Mutational analysis of a nanobody designed against a Dictyostelium bromodomain

The target was the bromodomain of the ankyrin repeat, bromo and BTB domain-containing protein DDB_G0293800 from Dictyostelium discoideum.

Target sequence: SMNEKNLTFCKGLINGMFKKKTSLAFQRPVDPLAEGIPDYFDVIKHPMDLGTIKGKLDNNGYSTIKDFAADVRLMFENALTYNADSSPVWKHAKTLLNAFDQKFLQN

Starting nanobody, numbered sequentially rather than by an antibody scheme: QVQLQESGGGLVQPGGSLRLSCAASGFNFGHYLMYWVRQAPGEGREWVSVIDWDGGTAYYADSVKGRFTIARDNVKNTLYLLMDSLKSDDTAVYYCAAERARSPGEEDLDHWGQGTQVTVSS

Here is the predicted structure of the unmutated complex.
Amino acid sequence: SMNEKNLTFCKGLINGMFKKKTSLAFQRPVDPLAEGIPDYFDVIKHPMDLGTIKGKLDNNGYSTIKDFAADVRLMFENALTYNADSSPVWKHAKTLLNAFDQKFLQN
Amino acid sequence: QVQLQESGGGLVQPGGSLRLSCAASGFNFGHYLMYWVRQAPGEGREWVSVIDWDGGTAYYADSVKGRFTIARDNVKNTLYLLMDSLKSDDTAVYYCAAERARSPGEEDLDHWGQGTQVTVSS
Repeated sequence: SMNEKNLTFCKGLINGMFKKKTSLAFQRPVDPLAEGIPDYFDVIKHPMDLGTIKGKLDNNGYSTIKDFAADVRLMFENALTYNADSSPVWKHAKTLLNAFDQKFLQN
Repeated sequence: QVQLQESGGGLVQPGGSLRLSCAASGFNFGHYLMYWVRQAPGEGREWVSVIDWDGGTAYYADSVKGRFTIARDNVKNTLYLLMDSLKSDDTAVYYCAAERARSPGEEDLDHWGQGTQVTVSS
């Protein structure tokens, strides 16, 4: 398990993202049928979302801070892969990923 | 043809309430994030509230928290804004807007209504 300082830092990052309206598309697992994107799992083999990451943090599901960061990057990179680069969701993912990387490097 | 048509605006006294509606047609309403955005005279557009495609999560600007409620009815393809405890600062044209939640092969897909005037005057 991560030490207490790193766990607090990671939880702060995730909670900060939940507060941003630009994170709405990332807050729970993609439901391809309900969202009108039935090909989603043909393109995205390893889904990830903020809710799943938060659940893993709350249940000691990350052995290292690097494993946590990998899930965060996977979540946003899935969005950059699936969605057109002209779309709002792609732009939100790019901005949030860049902000995450900046904050993560400072730790 | 995509249409978003707002209604329910009008003149109201401070402390009063209004309910705005936005009727949507020409697109699959349940696949879109929905927004209320307002524009006061001489100012840029200010977002007011957003609700996710199934109505489960909503966000509000700090200026309207606790006074405004956003809701959607995906059976009637209608977005609502219930505005309580209105202040003169809430005077603006209110627009509804739609944003595609997932957009795998589509271009920029913002859709905007024509706006409805809300005037809060004492």

Every structure and outcome described here reflects how a prediction model saw the interface, and none was measured in a laboratory.

1. The first variant changed Arg102 to His and Ser103 to Gly in the nanobody's CDR3 and was much less likely to bind, by the model. Arg102 had formed a salt bridge with target Glu35, hydrogen-bonded to the Ala25 backbone and lain against Ile37, while the Ser103 backbone had bonded to target Asn83 and Ala84. The variant could not be placed reliably. The shorter, mostly neutral histidine was a plausible cause, although the mutations were not separated. The starting sequence remained the working design.

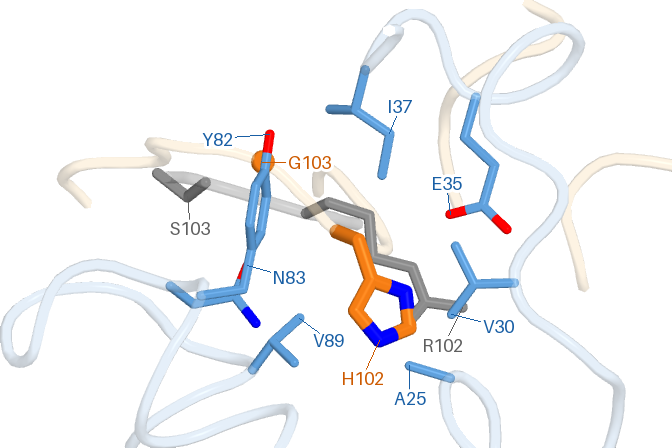
Arg102 to His and Ser103 to Gly near target Ala25, Glu35 and Asn83, with old side chains gray, new ones orange and target residues blue. These views use one predicted model apiece and draw its polar contacts as dashes; the text follows the consensus of the predictions, so the two can differ.

2. Mutating His31 to Ser and Asp108 to Asn was expected to hurt. In CDR1, His31 had rested against target Glu35 and Gly36, whereas the smaller serine reached only Glu35. Position 108 made no lasting contact in either form. Although binder Leu33 gained contact with target Leu24, the pair was dropped.

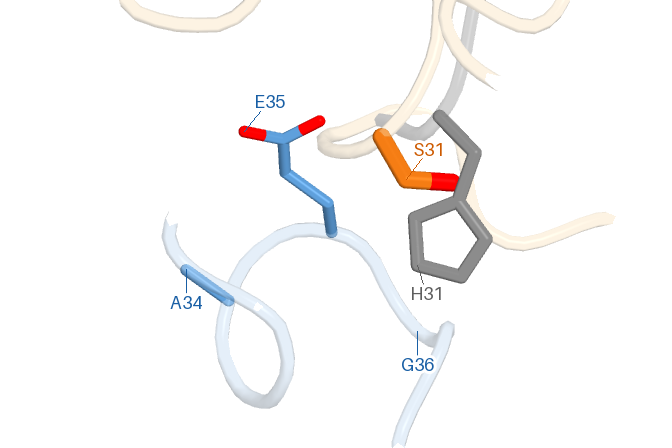
His31 to Ser beside target Ala34, Glu35 and Gly36.

3. Leu33 to Ile, in CDR1, was expected to enhance affinity greatly. Leucine had only grazed target Leu24, but isoleucine packed against it. Binder Asp52 also met Leu24, and Arg102 gained target Val30 and Asn83, while Val50 lost target Lys21. Branching closer to the backbone probably suited this hydrophobic spot. The variant became the working design.

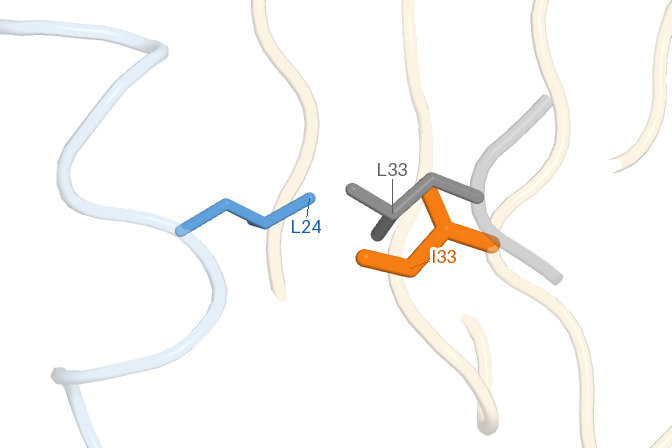
Leu33 to Ile next to target Leu24.

4. The CDR2 pair Asp52 to Trp and Thr57 to Ser was predicted to be severely damaging. Both original residues had touched target Leu24, and Asp52 had also paired with target Arg28. No dependable complex emerged, so crowding by the large indole ring could only be suspected. Neither mutation was kept.

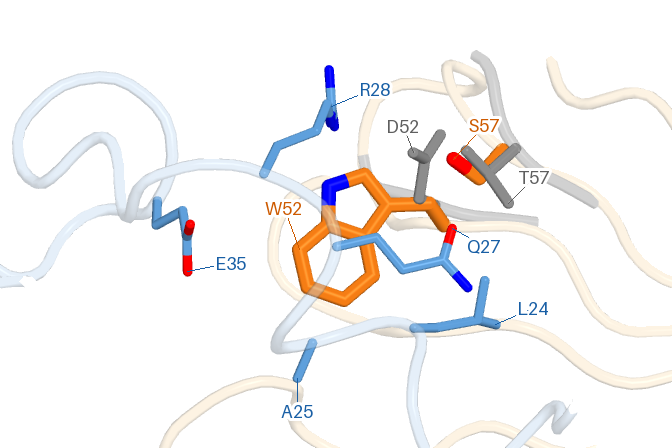
Asp52 to Trp and Thr57 to Ser near target Leu24, Gln27 and Arg28.

5. With Tyr59 to Asn and Arg100 to His, the nanobody was far less likely to bind, by the model. Tyr59 in CDR2 had covered target Phe18 through Lys21 and Leu24, hydrogen-bonding to the Phe18 backbone and to Gln27. Arg100 in CDR3 had bonded to the backbone of target Glu35 and Gly36. The shorter replacements may have fallen out of reach of these partners, but the binding arrangement was uncertain. Both were discarded.

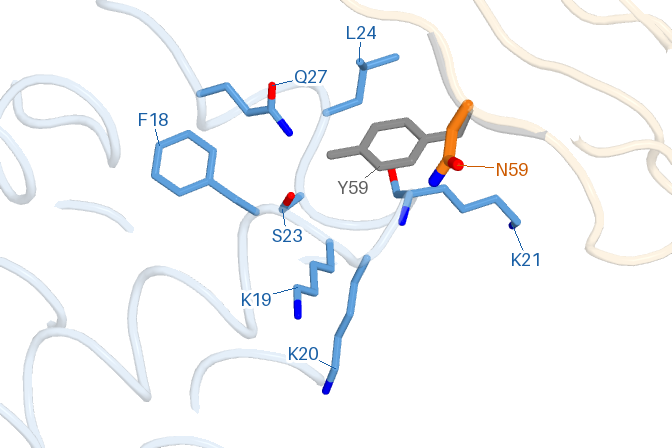
Tyr59 to Asn, overlaid on the earlier design's pose, with target Phe18, Lys21, Leu24 and Gln27.

6. Gly30 to Arg together with Arg102 to Lys was expected to reduce affinity sharply. Gly30 had merely brushed target Ala34, whereas Arg102 had sat among target Ala25, Val30, Glu35, Ile37 and Asn83. Lysine retains the charge but lacks the flat guanidinium group and its spread of hydrogen-bond donors. That may have mattered, though without a trustworthy structure an effect of Arg30 could not be excluded. The working design was unchanged.

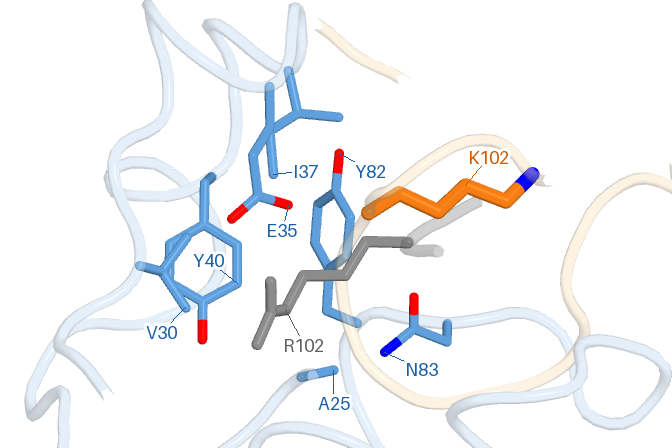
Arg102 to Lys, superimposed on the earlier design's pose, among target Ala25, Val30, Glu35 and Ile37.

7. Arg100 to His alone was predicted to be highly damaging. The model again found no convincing placement, so this mutation sufficed for a setback like that of variant 5. Histidine probably could not span the distance to the backbone of target Glu35 and Gly36, where arginine had formed hydrogen bonds. Arg100 was retained.

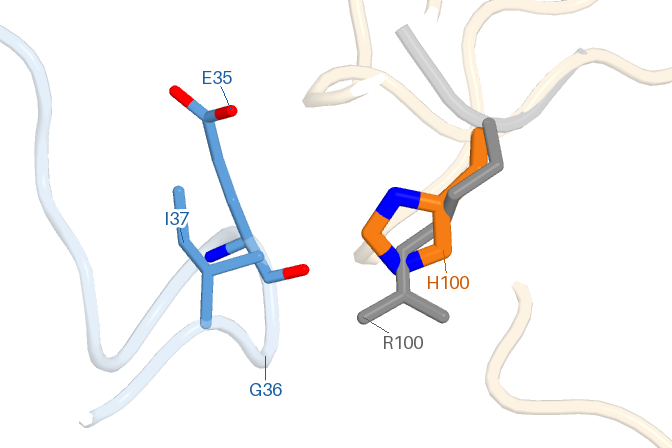
Arg100 to His, laid onto the earlier design's pose, beside target Glu35, Gly36 and Ile37.

8. Changing Tyr59 to Asp made binding less likely, by the model. Aspartate held no stable contact with the target, giving up both the packing from Phe18 to Leu24 and the hydrogen bonds to Phe18 and Gln27. A short carboxylate apparently could not substitute for a broad ring tipped with a hydroxyl, even near the target's lysines. The tyrosine stayed.

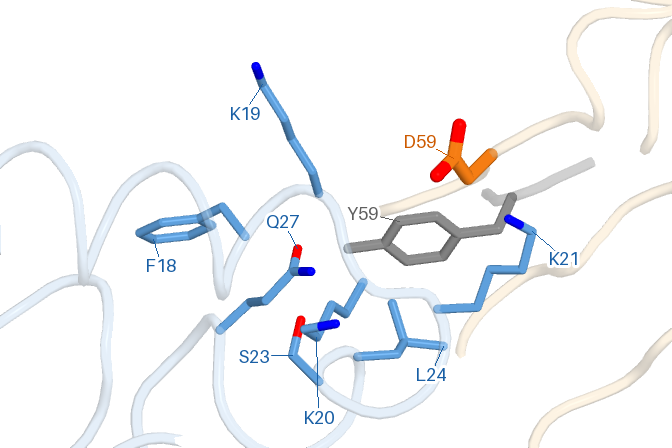
Tyr59 to Asp with target Phe18 through Lys21, Leu24 and Gln27.

9. Asp52 to Ser combined with Pro104 to Arg was predicted to be advantageous. Serine kept the contact with target Leu24 but surrendered the salt bridge to Arg28, a residue that binder Asp54 also engaged. Arg104 preserved proline's packing against target Tyr82, adding a hydrogen bond to its backbone and a salt bridge with target Asp39. The new polar contacts may have outweighed the loss, though neither mutation was tested alone. Both entered the working design.

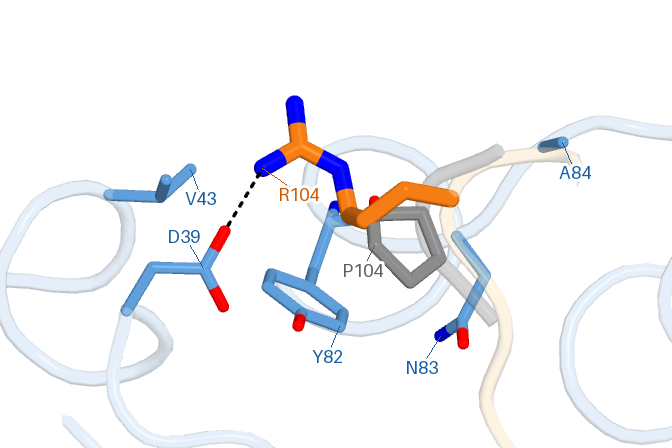
Pro104 to Arg near target Asp39, Tyr82 and Asn83.

10. A variant carrying Trp53 to Met and Arg102 to Trp was expected to reduce affinity. Met53 kept target Glu35 but lost Ala25. Trp102 still bonded to the target's Ala25 backbone and reached Phe26, Tyr40, Ala79 and Tyr82, yet the Glu35 salt bridge vanished. So did the bonds from binder Arg100 and Ala101 to the backbone of target Gly36 and Val89, respectively. Added hydrophobic contact seemed not to repay these losses, and the variant was set aside.

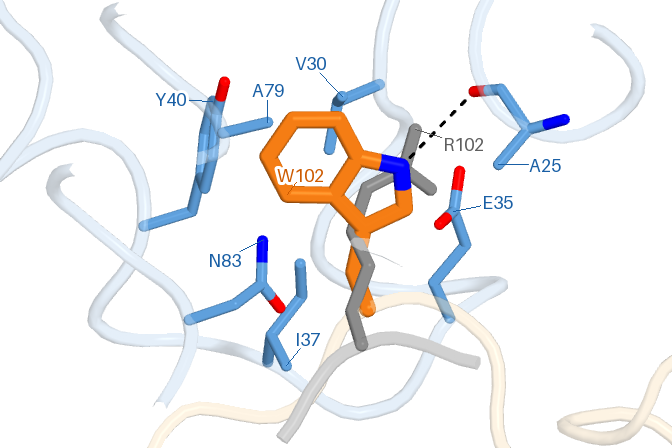
Arg102 to Trp among target Ala25, Glu35, Tyr40 and Ala79.

11. His31 to Arg with Arg102 to Phe was expected to hurt badly. Arg31 touched target Glu35 and Gly36 as histidine had. Phe102 kept much of arginine's packing but could form neither the hydrogen bond to target Ala25 nor the salt bridge to Glu35, and binder Arg100 and Ala101 lost the same bonds as in variant 10. This suggested that the pocket needed polar partners as well as bulk. Neither mutation was adopted.

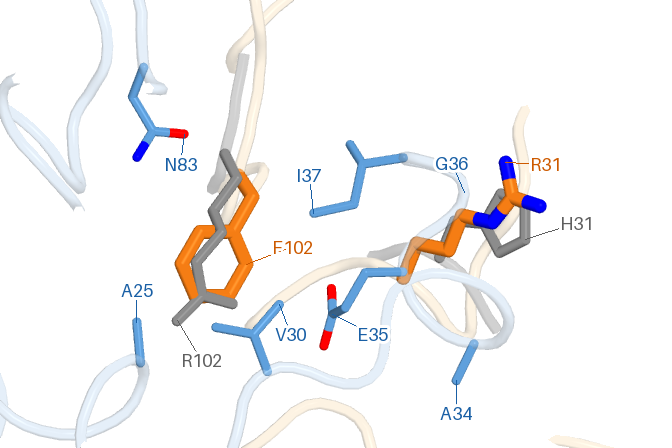
Arg102 to Phe and His31 to Arg around target Ala25, Glu35, Gly36 and Ile37.

12. Thr57 to His was predicted to be damaging. Histidine maintained the hydrogen bond to target Gln27 and lay against Gln27 and Arg28, but it left target Leu24. The compact threonine, whose methyl group could meet that leucine, appeared the better fit and was kept.

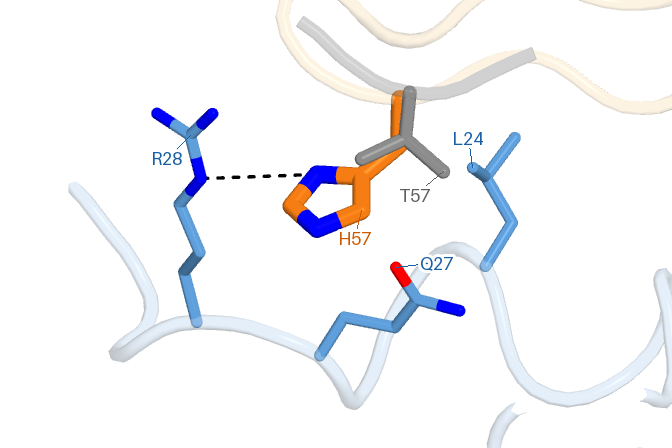
Thr57 to His beside target Leu24, Gln27 and Arg28.

13. Mutation of Val50 to Tyr and Ser52 to Ile left the nanobody less likely to bind, by the model. Tyr50 made fuller contact with target Lys21 and Leu24, and Ile52 stayed on Leu24. Despite some gains elsewhere, binder Trp53 lost target Ala25, Thr57 lost target Leu24, and Tyr59 lost its hydrogen bond to target Phe18. The larger side chains may have displaced their CDR2 neighbours, and they were not carried forward.

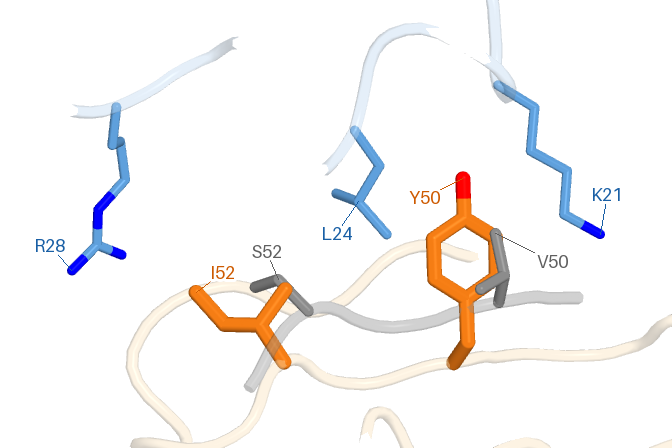
Ser52 to Ile and Val50 to Tyr near target Lys21, Leu24 and Arg28.

14. Val50 to Pro was expected to hurt. Proline settled against target Leu24, which valine had only skimmed, while binder Arg102 lost target Val30. These small shifts did not clearly explain the result, although proline generally suits a β-strand poorly. Val50 remained.

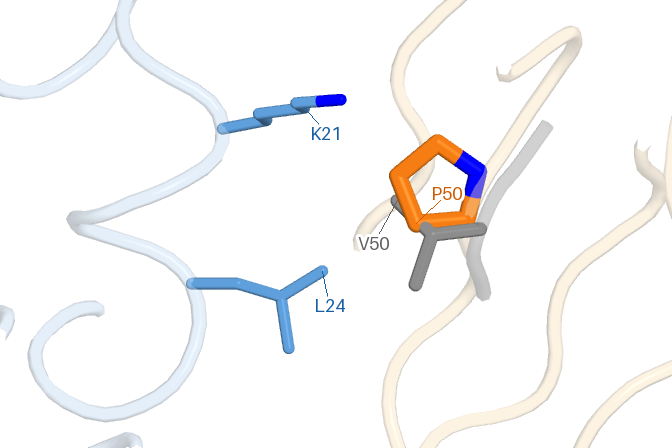
Val50 to Pro with target Lys21 and Leu24.

15. The CDR3 mutations Ala101 to Val and Ser103 to Gly were expected to help. Val101 lost alanine's main-chain hydrogen bond with target Val89 and only lightly touched Ala25, Glu35 and Val89. Gly103 preserved the bonds to target Asn83 and Ala84, which required only its backbone. Elsewhere, binder His31 bonded to the backbone of target Ala34, Val50 met target Lys21 and Trp53 shifted from target Glu35 to Leu24, while His31 and Ser52 lost some packing. The interface may have settled more favorably overall, but neither mutation could be credited alone. This became the working design.

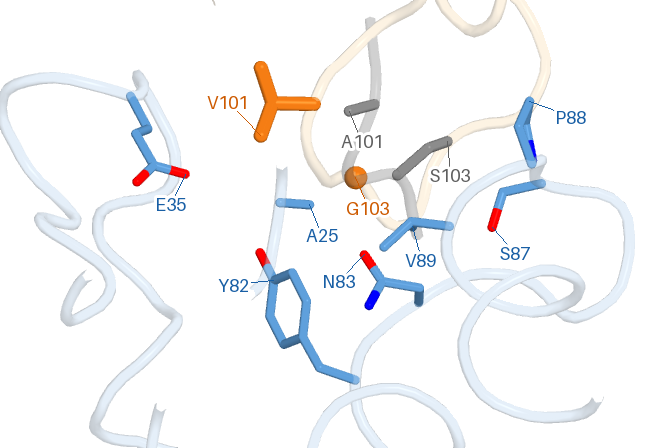
Ser103 to Gly and Ala101 to Val near target Ala25, Glu35, Asn83 and Val89.

16. Asp54 to Ser plus Arg102 to His was expected to reduce affinity greatly. Ser54 lost the salt bridge with target Arg28 and scarcely reached it. His102 still lay among target Val30, Ile37, Asn83 and Val89, but without the Ala25 hydrogen bond or Glu35 salt bridge, and binder Gly103 lost its bond to target Ala84. A new bond from binder Glu99 to target His92 apparently could not offset the missing charge pairs. The variant was rejected.

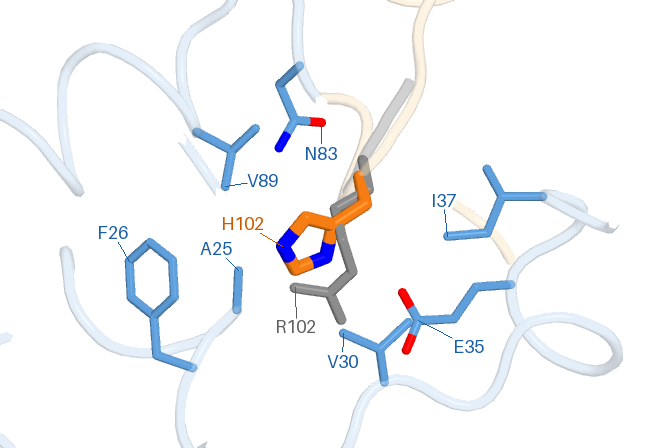
Arg102 to His among target Ala25, Val30, Glu35 and Val89.

17. Tyr59 to Gln with Val101 to Lys was predicted to be severely damaging. No reliable complex was obtained. Glutamine probably could not reproduce the ring's coverage of target Lys19 through Lys21 and Leu24, and a long, charged lysine may have fitted poorly near target Ala25 and Val89. The effects could not be separated, and the working design stood.

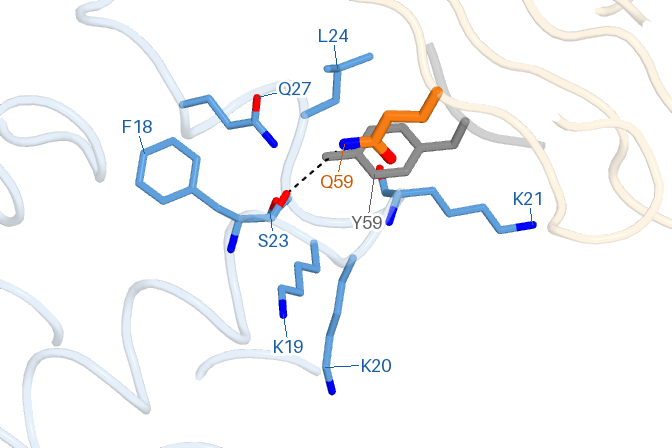
Tyr59 to Gln, overlaid on the earlier design's pose, with target Phe18, Lys21, Leu24 and Gln27.

18. Val101 to Pro made binding much less likely, by the model. Proline contacted target Glu35, and some neighbouring contacts returned, but binder Val50 and Trp53 left target Leu24, and Leu109 left target Ser87. Its rigid ring may have distorted the backbone between Arg100 and Arg102, since the exchanged contacts alone hardly explained so large an effect. Valine was kept.

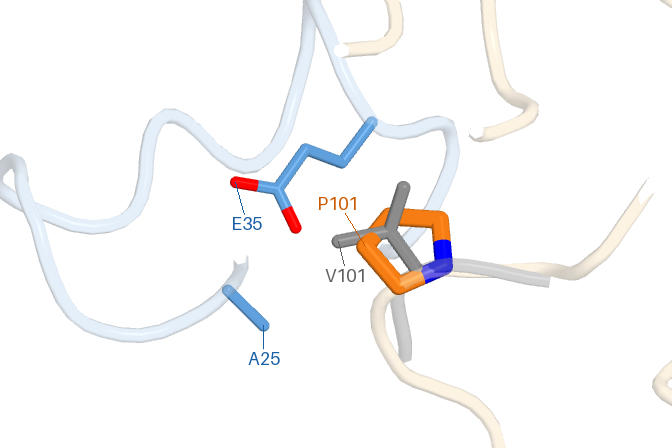
Val101 to Pro beside target Ala25 and Glu35.

The best design overall was variant 15, which carried Leu33 to Ile, Asp52 to Ser, Ala101 to Val, Ser103 to Gly and Pro104 to Arg. Its interface was predicted with confidence, and by the model it was far more likely to bind than the starting nanobody.

Final sequence: QVQLQESGGGLVQPGGSLRLSCAASGFNFGHYIMYWVRQAPGEGREWVSVISWDGGTAYYADSVKGRFTIARDNVKNTLYLLMDSLKSDDTAVYYCAAERVRGRGEEDLDHWGQGTQVTVSS

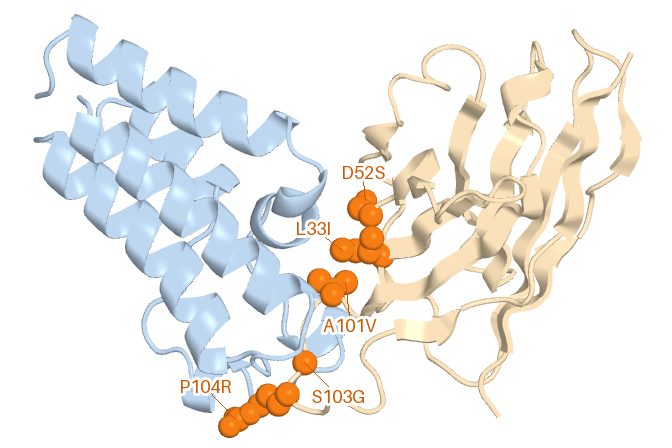
The final complex, with the target pale blue, the binder pale orange and side chains that differ from the start as orange spheres.

In CDR3, the predictions favored long, positively charged hydrogen-bond donors. Arg102 filled the pocket lined by target Ala25, Val30, Ile37, Asn83 and Val89 while pairing with Glu35, and every variant that replaced it fared worse, though each also carried another mutation. Arg100 reached the backbone of target Glu35, and Arg104 paired with target Asp39 while lying against Tyr82. Between these arginines, the favored combination was a small hydrophobic valine at 101 and glycine at 103, which bonded through its backbone.

Around target Leu24, the predictions favored a close nonpolar fit from binder Ile33, Val50, Trp53 and Thr57, with a small residue at 52. Tyr59 supplied an aromatic face for target Lys19 through Lys21 and hydrogen bonds to Phe18 and Gln27, Asp54 provided a negative charge for target Arg28, and His31 met target Ala34 and Glu35. The predictions argued against bulky residues at binder positions 50, 52 and 57, proline at 50 or 101, shorter side chains at 59 or 100, and trading the polar contacts of Arg102 for aromatic packing.